The target is a protein of the pyridoxamine 5'-phosphate oxidase family from Actinomycetota, possibly a single domain of a longer chain. Its site is made mostly of β-strands, including one at the N-terminus, and mixes hydrophobic and charged side chains.

Target sequence: MTVQTWLVDLSGDECARLLEAAVVGRLGVVIQGRPEIFPVSHVYDAESGSVAFPTGGHTKIHAALEWPWVAYEIDGLDESAETAWSVQVVGRAEEITDLELIERLSRLRAERVRWISGESVRWLRIVAVKVSGRRIQAVSPE

Starting design, an 82-residue minibinder: HSDEDDEENKRRLAAIFASMAAVLEAYENGEMTPDQAFIALGYYLRAWLDLAEEIGGLVDLTEDQLEVLREYARFLKEIAAQ

The predicted pose of the binder on its target:
């Protein structure tokens, strides 16, 4: 027995809601001309519409500041696996230097993820150039 | 679509889902870390969405393929709880 599925594009508002709800994604970065992908946990800053994440001082992720074009992707499925979705953000990475913002983002992240470095933490954000998303869902005949 | 195109699309879909299943099995067997599995599964989910888009948005899934998606959903829930 098979189940039909269909694909829809997500609106910008739906992409934002999914970015805000998700806690982990995949960051694509160019390092010395070669792409690498890192899992990161992010915070979505609704005021700026930016994905932000701490680096923990890891030099590989800081390479994004030298080659600042990045992609960030999240995905998810509901518990029945009747819908699946993916959201991609393409943009430029930059370091956050506003201490008040860093404190707010750090508190939001601490509420959502348990693995937090006790070291001094630098933060990056993605200034989005394109945000896009797709959802595929199953339909039952009849 | 022609019958040849339909069979080719079924083969492409089956390859994507077989790859997802293999990643999930490797993770469950301790052969892949959570990070490795997370990255690999994301690649194959995107491949599925790309194929669906290429063929006009309608893709039939078998019950075995639906079970792979349910297993992926459980994996994502597990990762988020860490």

The binder's second helix lies across the site, from the target's Pro39 to its Arg134 and Ile136. A short binder strand pairs with the target's N-terminal strand, and the third helix runs past the target's Asp75 and Leu77. All structures and effects on binding here come from computation, and none is measured. Each mutant is made from the best design so far, the incumbent, and compared with it.

Ile79→Ala is expected to be a weaker binder. In the third helix, the isoleucine grazes the target's Val24, while alanine makes no steady contact. A salt bridge from binder Arg46 to target Glu73 also disappears. A methyl group is probably too short to cover this hydrophobic spot.

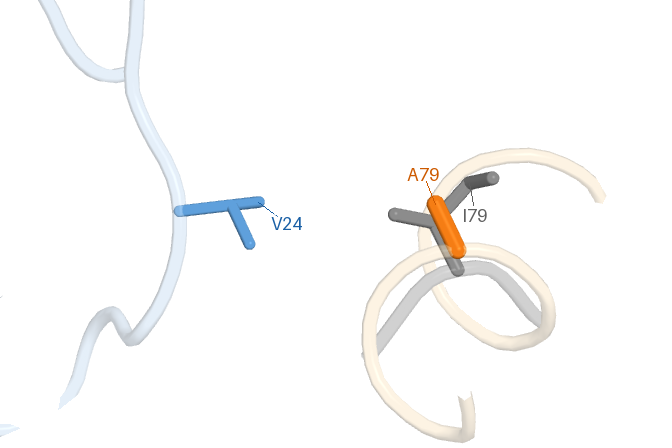
Ile79→Ala near the target's Val24, with the old side chain in gray, the new one in orange and target residues in blue. Throughout, dashed lines are the polar contacts of just the one model drawn; the discussion ignores those that don't recur across predictions.

With Leu49→Glu, predicted binding is sharply reduced. The leucine, in the second helix, rests against the target's Ile136 and Arg134, and the mutant cannot be placed on the target with confidence. Although an arginine is close by, the position seems to need nonpolar packing, and burying a carboxylate would be costly.

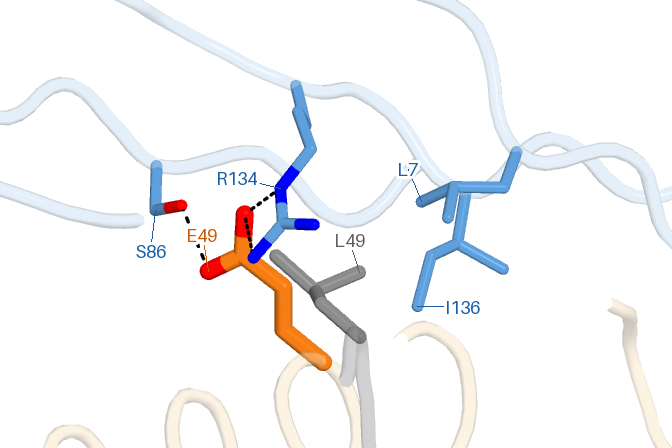
Leu49→Glu with the target's Leu7, Ser86, Arg134 and Ile136.

Val59→Glu is strongly disfavored by the calculation. The valine sits in the binder's strand and hydrogen-bonds through its backbone to the target's Thr5. No reliable bound arrangement emerges with glutamate. Valine's β-branched side chain suits an extended backbone, so losing it may undermine the strand pairing.

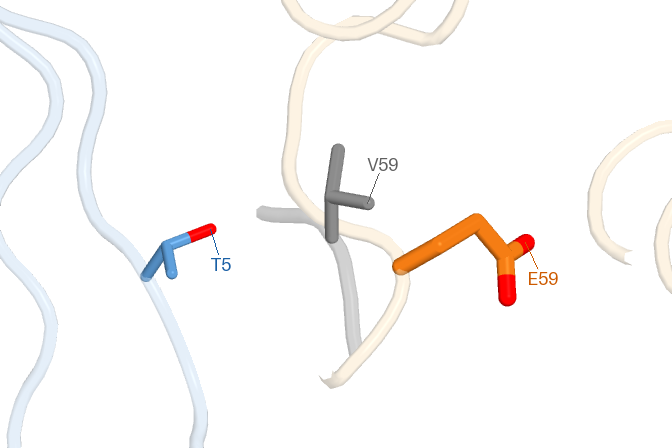
Val59→Glu beside the target's Thr5.

Tyr72→Met reduces predicted binding. From the third helix, tyrosine hydrogen-bonds to the target's Arg26 and Asp75 and leans on its Leu77. Methionine keeps only the Leu77 contact, and among other shifts the salt bridge from binder Arg46 to target Glu73 is lost. The hydroxyl's ability to serve both charged neighbors is probably what methionine lacks.

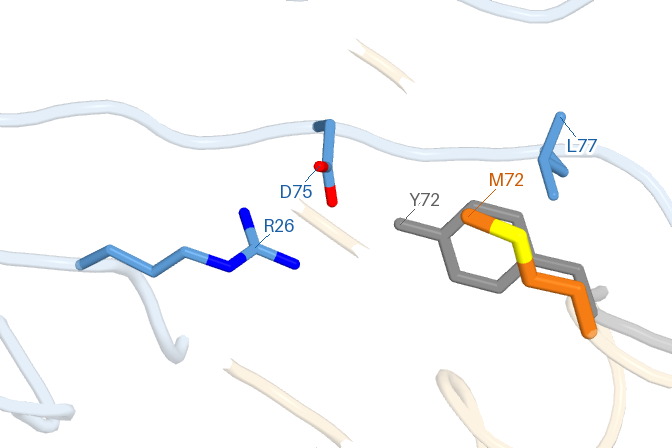
Tyr72→Met among the target's Arg26, Asp75 and Leu77.

For Phe38→Leu, predicted binding is essentially unchanged, and the incumbent stays. The ring, on the second helix, covers the target's Val24, Gly25, Arg26 and Pro39. Leucine retains only the packing and the backbone hydrogen bond with Arg26, which suggests that the ring's wider coverage is dispensable.

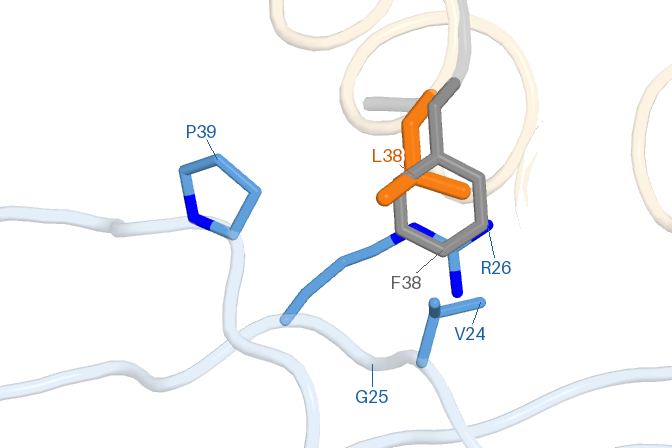
Phe38→Leu with the target's Val24, Gly25, Arg26 and Pro39.

Leu49→Tyr is expected to be a much weaker binder. Tyrosine keeps leucine's contacts with the target's Arg134 and Ile136, extends to its Ala84, Trp85 and Ser86, and hydrogen-bonds to the backbone there. However, binder Gly57 loses its backbone bond to target Leu7. The larger ring may fit only by disturbing the neighboring strand pairing.

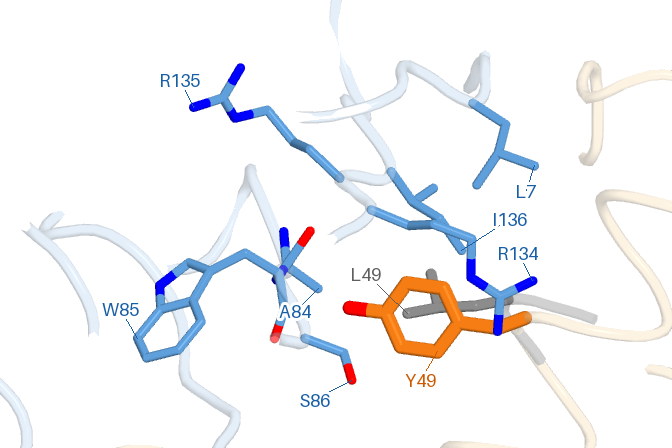
Leu49→Tyr with the target's Leu7, Ala84 to Ser86 and Arg134 to Ile136.

The calculation is indifferent to Leu45→Met, which is set aside. Leucine in the second helix lies against the target's Asp75, whereas methionine only brushes Asp75 and Ala84. Binder Ile39 and Tyr72 pick up packing on the target's Pro39 and Asp75, respectively, perhaps offsetting the looser fit.

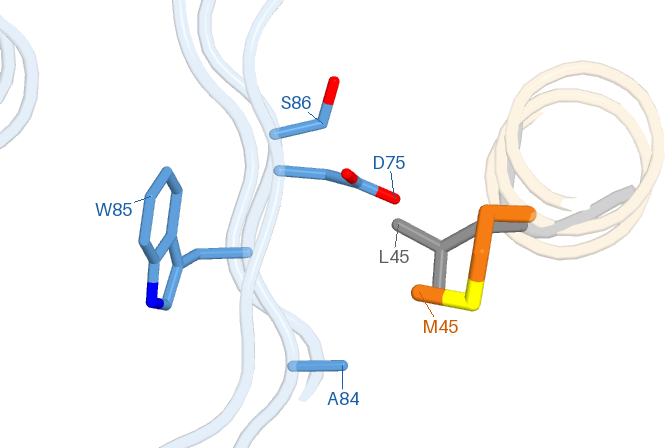
Leu45→Met near the target's Asp75, Ala84, Trp85 and Ser86.

Val59→Arg brings a large drop in predicted binding. The backbone bonds to the target's Thr5 give way to glancing contacts with its Val3 and Thr5. Binder Gly57 also lets go of target Leu7, and binder Ile39 of target Ile37. Since both charges fare badly here, the likely need is for a compact, nonpolar residue that holds the strand in shape.

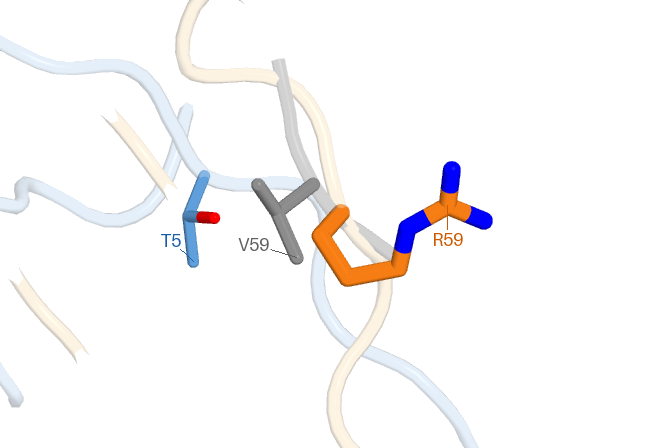
Val59→Arg beside the target's Thr5.

Lys10→Glu is favored by the calculation and becomes the incumbent. Neither side chain, on the binder's first helix, has a steady contact with the target, so the interface does not explain the gain. An effect on the helix itself or on overall charge is possible.

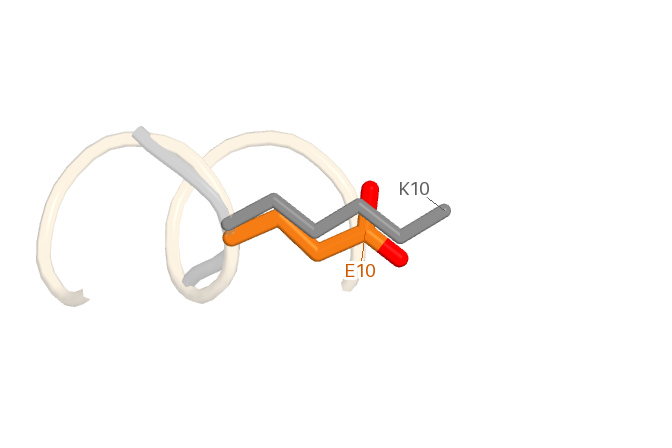
Lys10→Glu, with no target residue near enough to draw.

Leu49→Val sharply reduces predicted binding. Leucine's packing on the target's Arg134 and Ile136 is given up for a complex that cannot be modelled confidently. Valine is also hydrophobic, but it is shorter and less suited to a helix, so the position appears to select for shape as well.

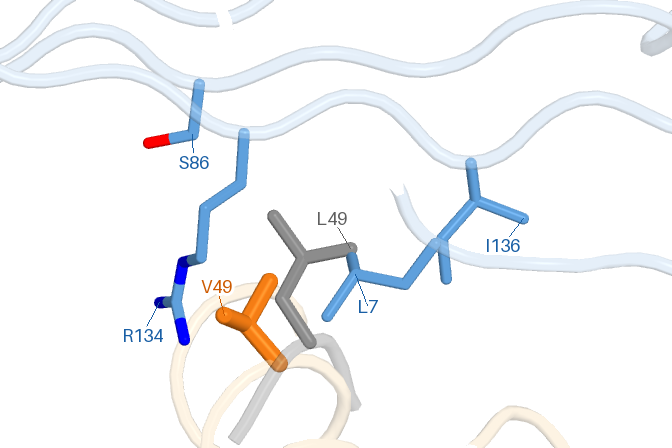
Leu49→Val, laid onto the earlier design's pose, with the target's Leu7, Ser86, Arg134 and Ile136.

Predicted binding is improved by Leu58→Arg, which joins Glu10 in the new incumbent. Both side chains extend from the binder's strand onto the target's Gln4 and Trp6, so the contacts alone do not account for the difference. Arginine can lie along a tryptophan ring while keeping its charge in water, which may suit this strand position.

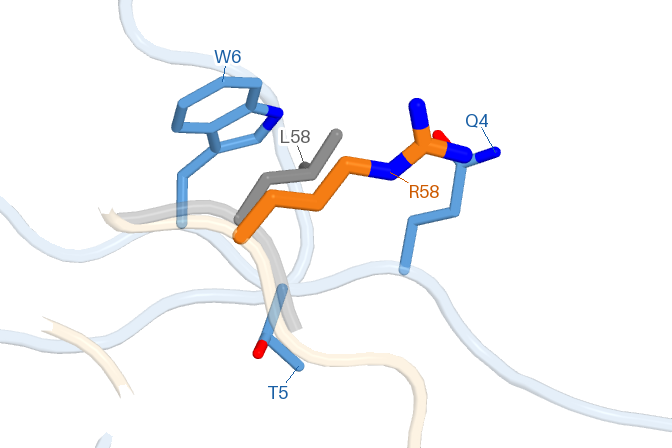
Leu58→Arg next to the target's Gln4, Thr5 and Trp6.

Glu4→Asp leaves predicted binding about where it is and is not kept. This replacement shortens an acidic side chain near the start of the first helix, where neither version steadily touches the target.

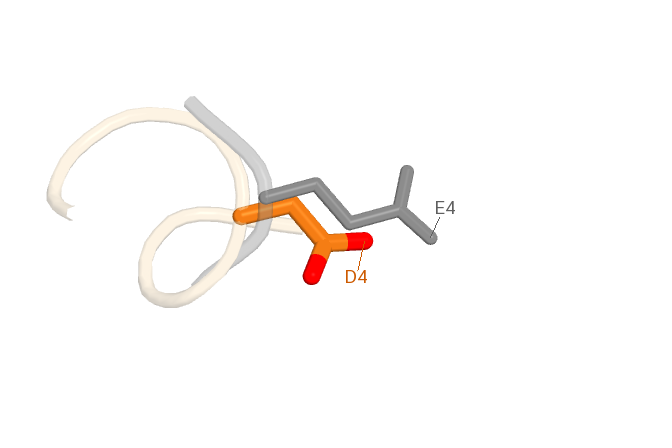
Glu4→Asp, with no target residue within drawing range.

Trp48→Tyr is expected to bind about as well as the incumbent, which stands. Tryptophan in the second helix spans the target's Ala84 and Ile136, and tyrosine holds on to Ile136 alone. Nearby, binder Leu49 slips off target Arg134 and binder Arg46 approaches that like charge, while binder Leu66 gains target Ala81. A smaller aromatic ring seems sufficient.

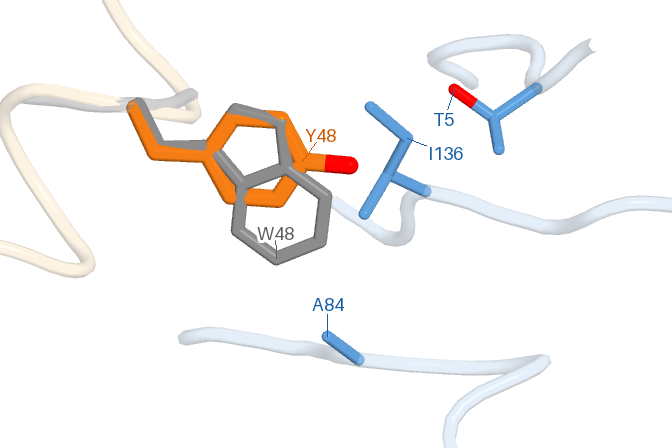
Trp48→Tyr with the target's Thr5, Ala84 and Ile136.

The calculation disfavors Leu76→Trp. Leucine in the third helix sits over the target's Gly76. Tryptophan adds packing on its Val24 and Asp75 and a hydrogen bond to Asp75, but binder Arg46 ends up close to the similarly charged target Arg134. That repulsion, or crowding by the indole, may outweigh the new contacts.

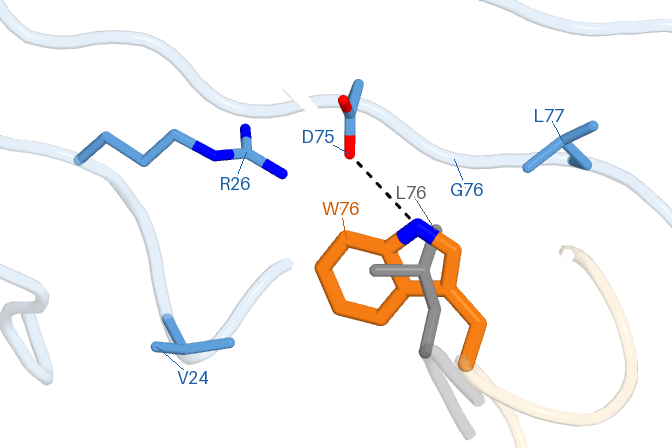
Leu76→Trp among the target's Val24, Arg26, Asp75, Gly76 and Leu77.

Glu63→Ile makes no real difference to predicted binding and is dropped. At the start of the third helix, glutamate skims the target's Met1, and isoleucine skims both Met1 and Val3. Binder Leu49 loses its contact with target Leu7. Position 63 is probably too peripheral for added hydrophobicity to help.

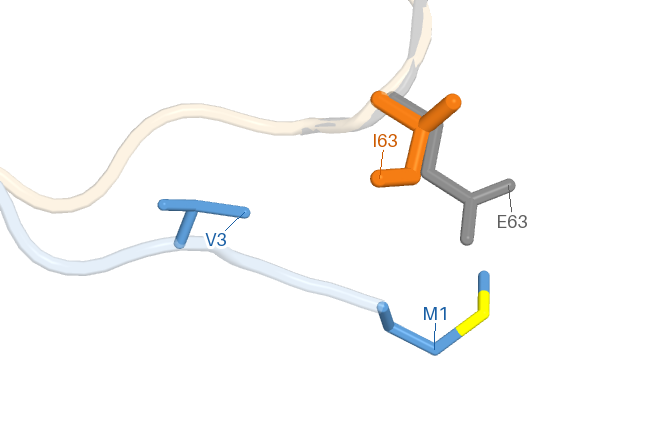
Glu63→Ile near the target's Met1 and Val3.

With Leu49→His, the design is expected to be a far weaker binder. In the incumbent, leucine nestles among the target's Leu7, Arg134 and Ile136. Histidine keeps only Ile136, turning to pack on the target's Trp85 and hydrogen-bond to its Ser86, and binder Leu76 comes off target Gly76. Like glutamate, tyrosine and valine, it apparently cannot match leucine's combination of length, shape and nonpolar surface.

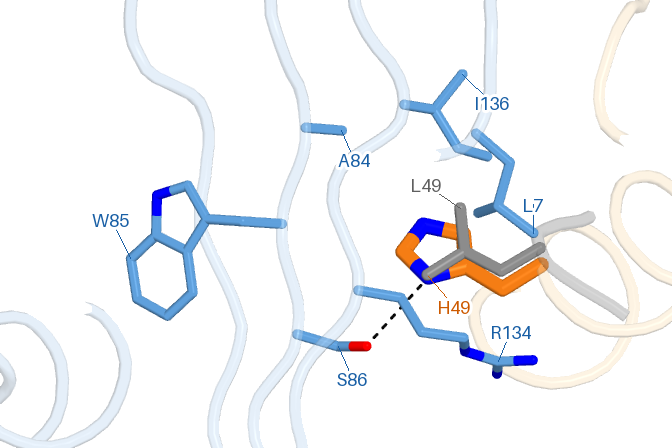
Leu49→His with the target's Leu7, Ala84 to Ser86, Arg134 and Ile136.

Ile79→Tyr is expected to be a stronger binder, and it is carried forward with Glu10 and Arg58. Isoleucine now packs on the target's Val24, and tyrosine does the same without gaining a partner. Together with the alanine result, this suggests that the spot rewards a broad side chain covering the valine.

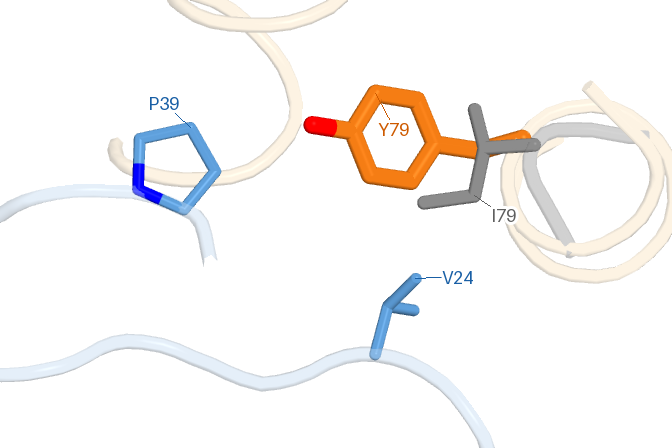
Ile79→Tyr by the target's Val24 and Pro39.

Predicted binding is effectively unchanged by Leu45→Tyr, so leucine remains. Tyrosine preserves the contact with the target's Asp75, reaches its Ala84 and Trp85, and hydrogen-bonds to the backbone of its Gly76 and Trp85. Among other adjustments, binder Leu49 parts from target Leu7. As with methionine, the position seems to accommodate a different side chain without profiting from it.

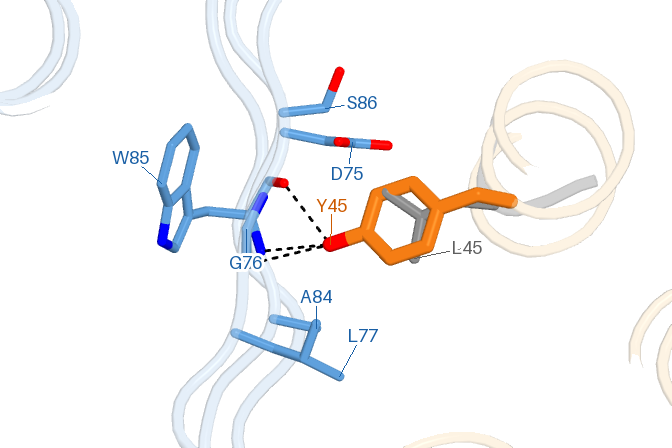
Leu45→Tyr with the target's Asp75 to Leu77 and Ala84 to Ser86.

Leu61→Phe is disfavored by the calculation. Both residues, in the binder's strand, form a backbone bond with the target's Val3 and pack on its Thr5, and the ring also rests on Val3. Yet binder Leu49, Arg58 and Leu66 lose their packing on the target's Leu7, Trp6 and Val3, respectively. The extra bulk probably pushes its neighbors out of place.

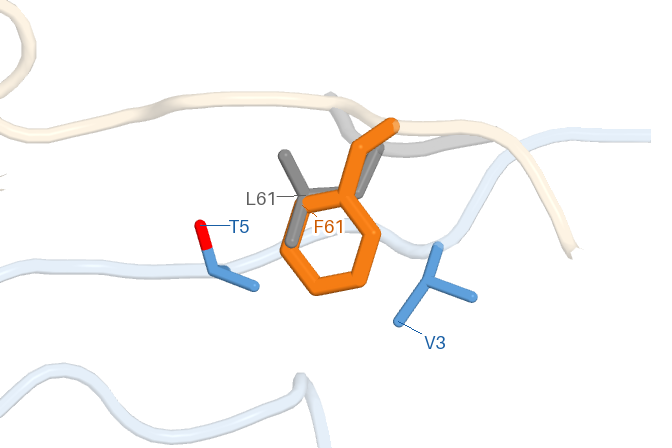
Leu61→Phe against the target's Val3 and Thr5.

The best design overall carries Lys10→Glu + Leu58→Arg + Ile79→Tyr. Its predicted binding is greatly improved over the start, and its interface is modelled with confidence.

Final design: HSDEDDEENERRLAAIFASMAAVLEAYENGEMTPDQAFIALGYYLRAWLDLAEEIGGRVDLTEDQLEVLREYARFLKEYAAQ

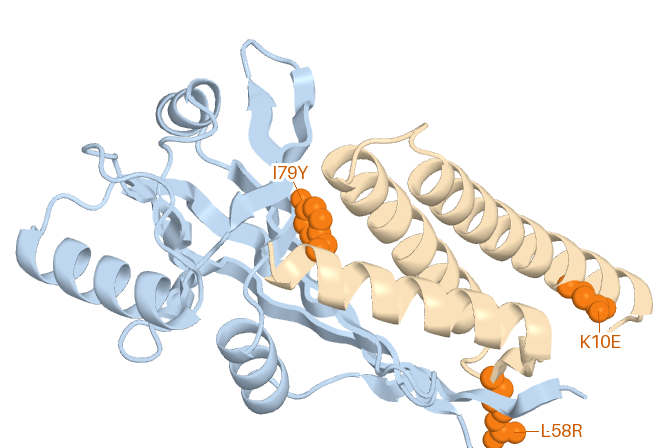
The final complex, with the target in pale blue, the binder in pale orange and the side chains that differ from the start as orange spheres.

The predictions favor, above all, a binder that keeps leucine at 49, fitted among the target's Leu7, Arg134 and Ile136, and an intact strand paired with the target's Val3, Thr5 and Leu7. On that strand they favor compact valine at 59, leucine over phenylalanine at 61, and arginine against the target's Trp6 at 58. On the third helix they favor tyrosine at 72 to hydrogen-bond with the target's Arg26 and Asp75, leucine over tryptophan at 76, and a broad side chain such as tyrosine at 79 to cover the target's Val24. Glutamate is preferred to lysine at binder position 10, for reasons the contacts leave open.

Salt bridges from binder Asp50 and Glu53 to target Arg134, from binder Arg46 to target Glu73 and from binder Lys77 to target Glu79 appear in both the starting and final models, though none is tested directly. Binder positions 4, 38, 45, 48 and 63 tolerate the replacements tried. The predictions argue against shorter, polar or aromatic side chains at 49, long charged ones at 59, removing the hydroxyl-bearing ring at 72 and trimming 79. They also disfavor extra bulk that gains local contacts while unsettling the strand pairing or the packing around it.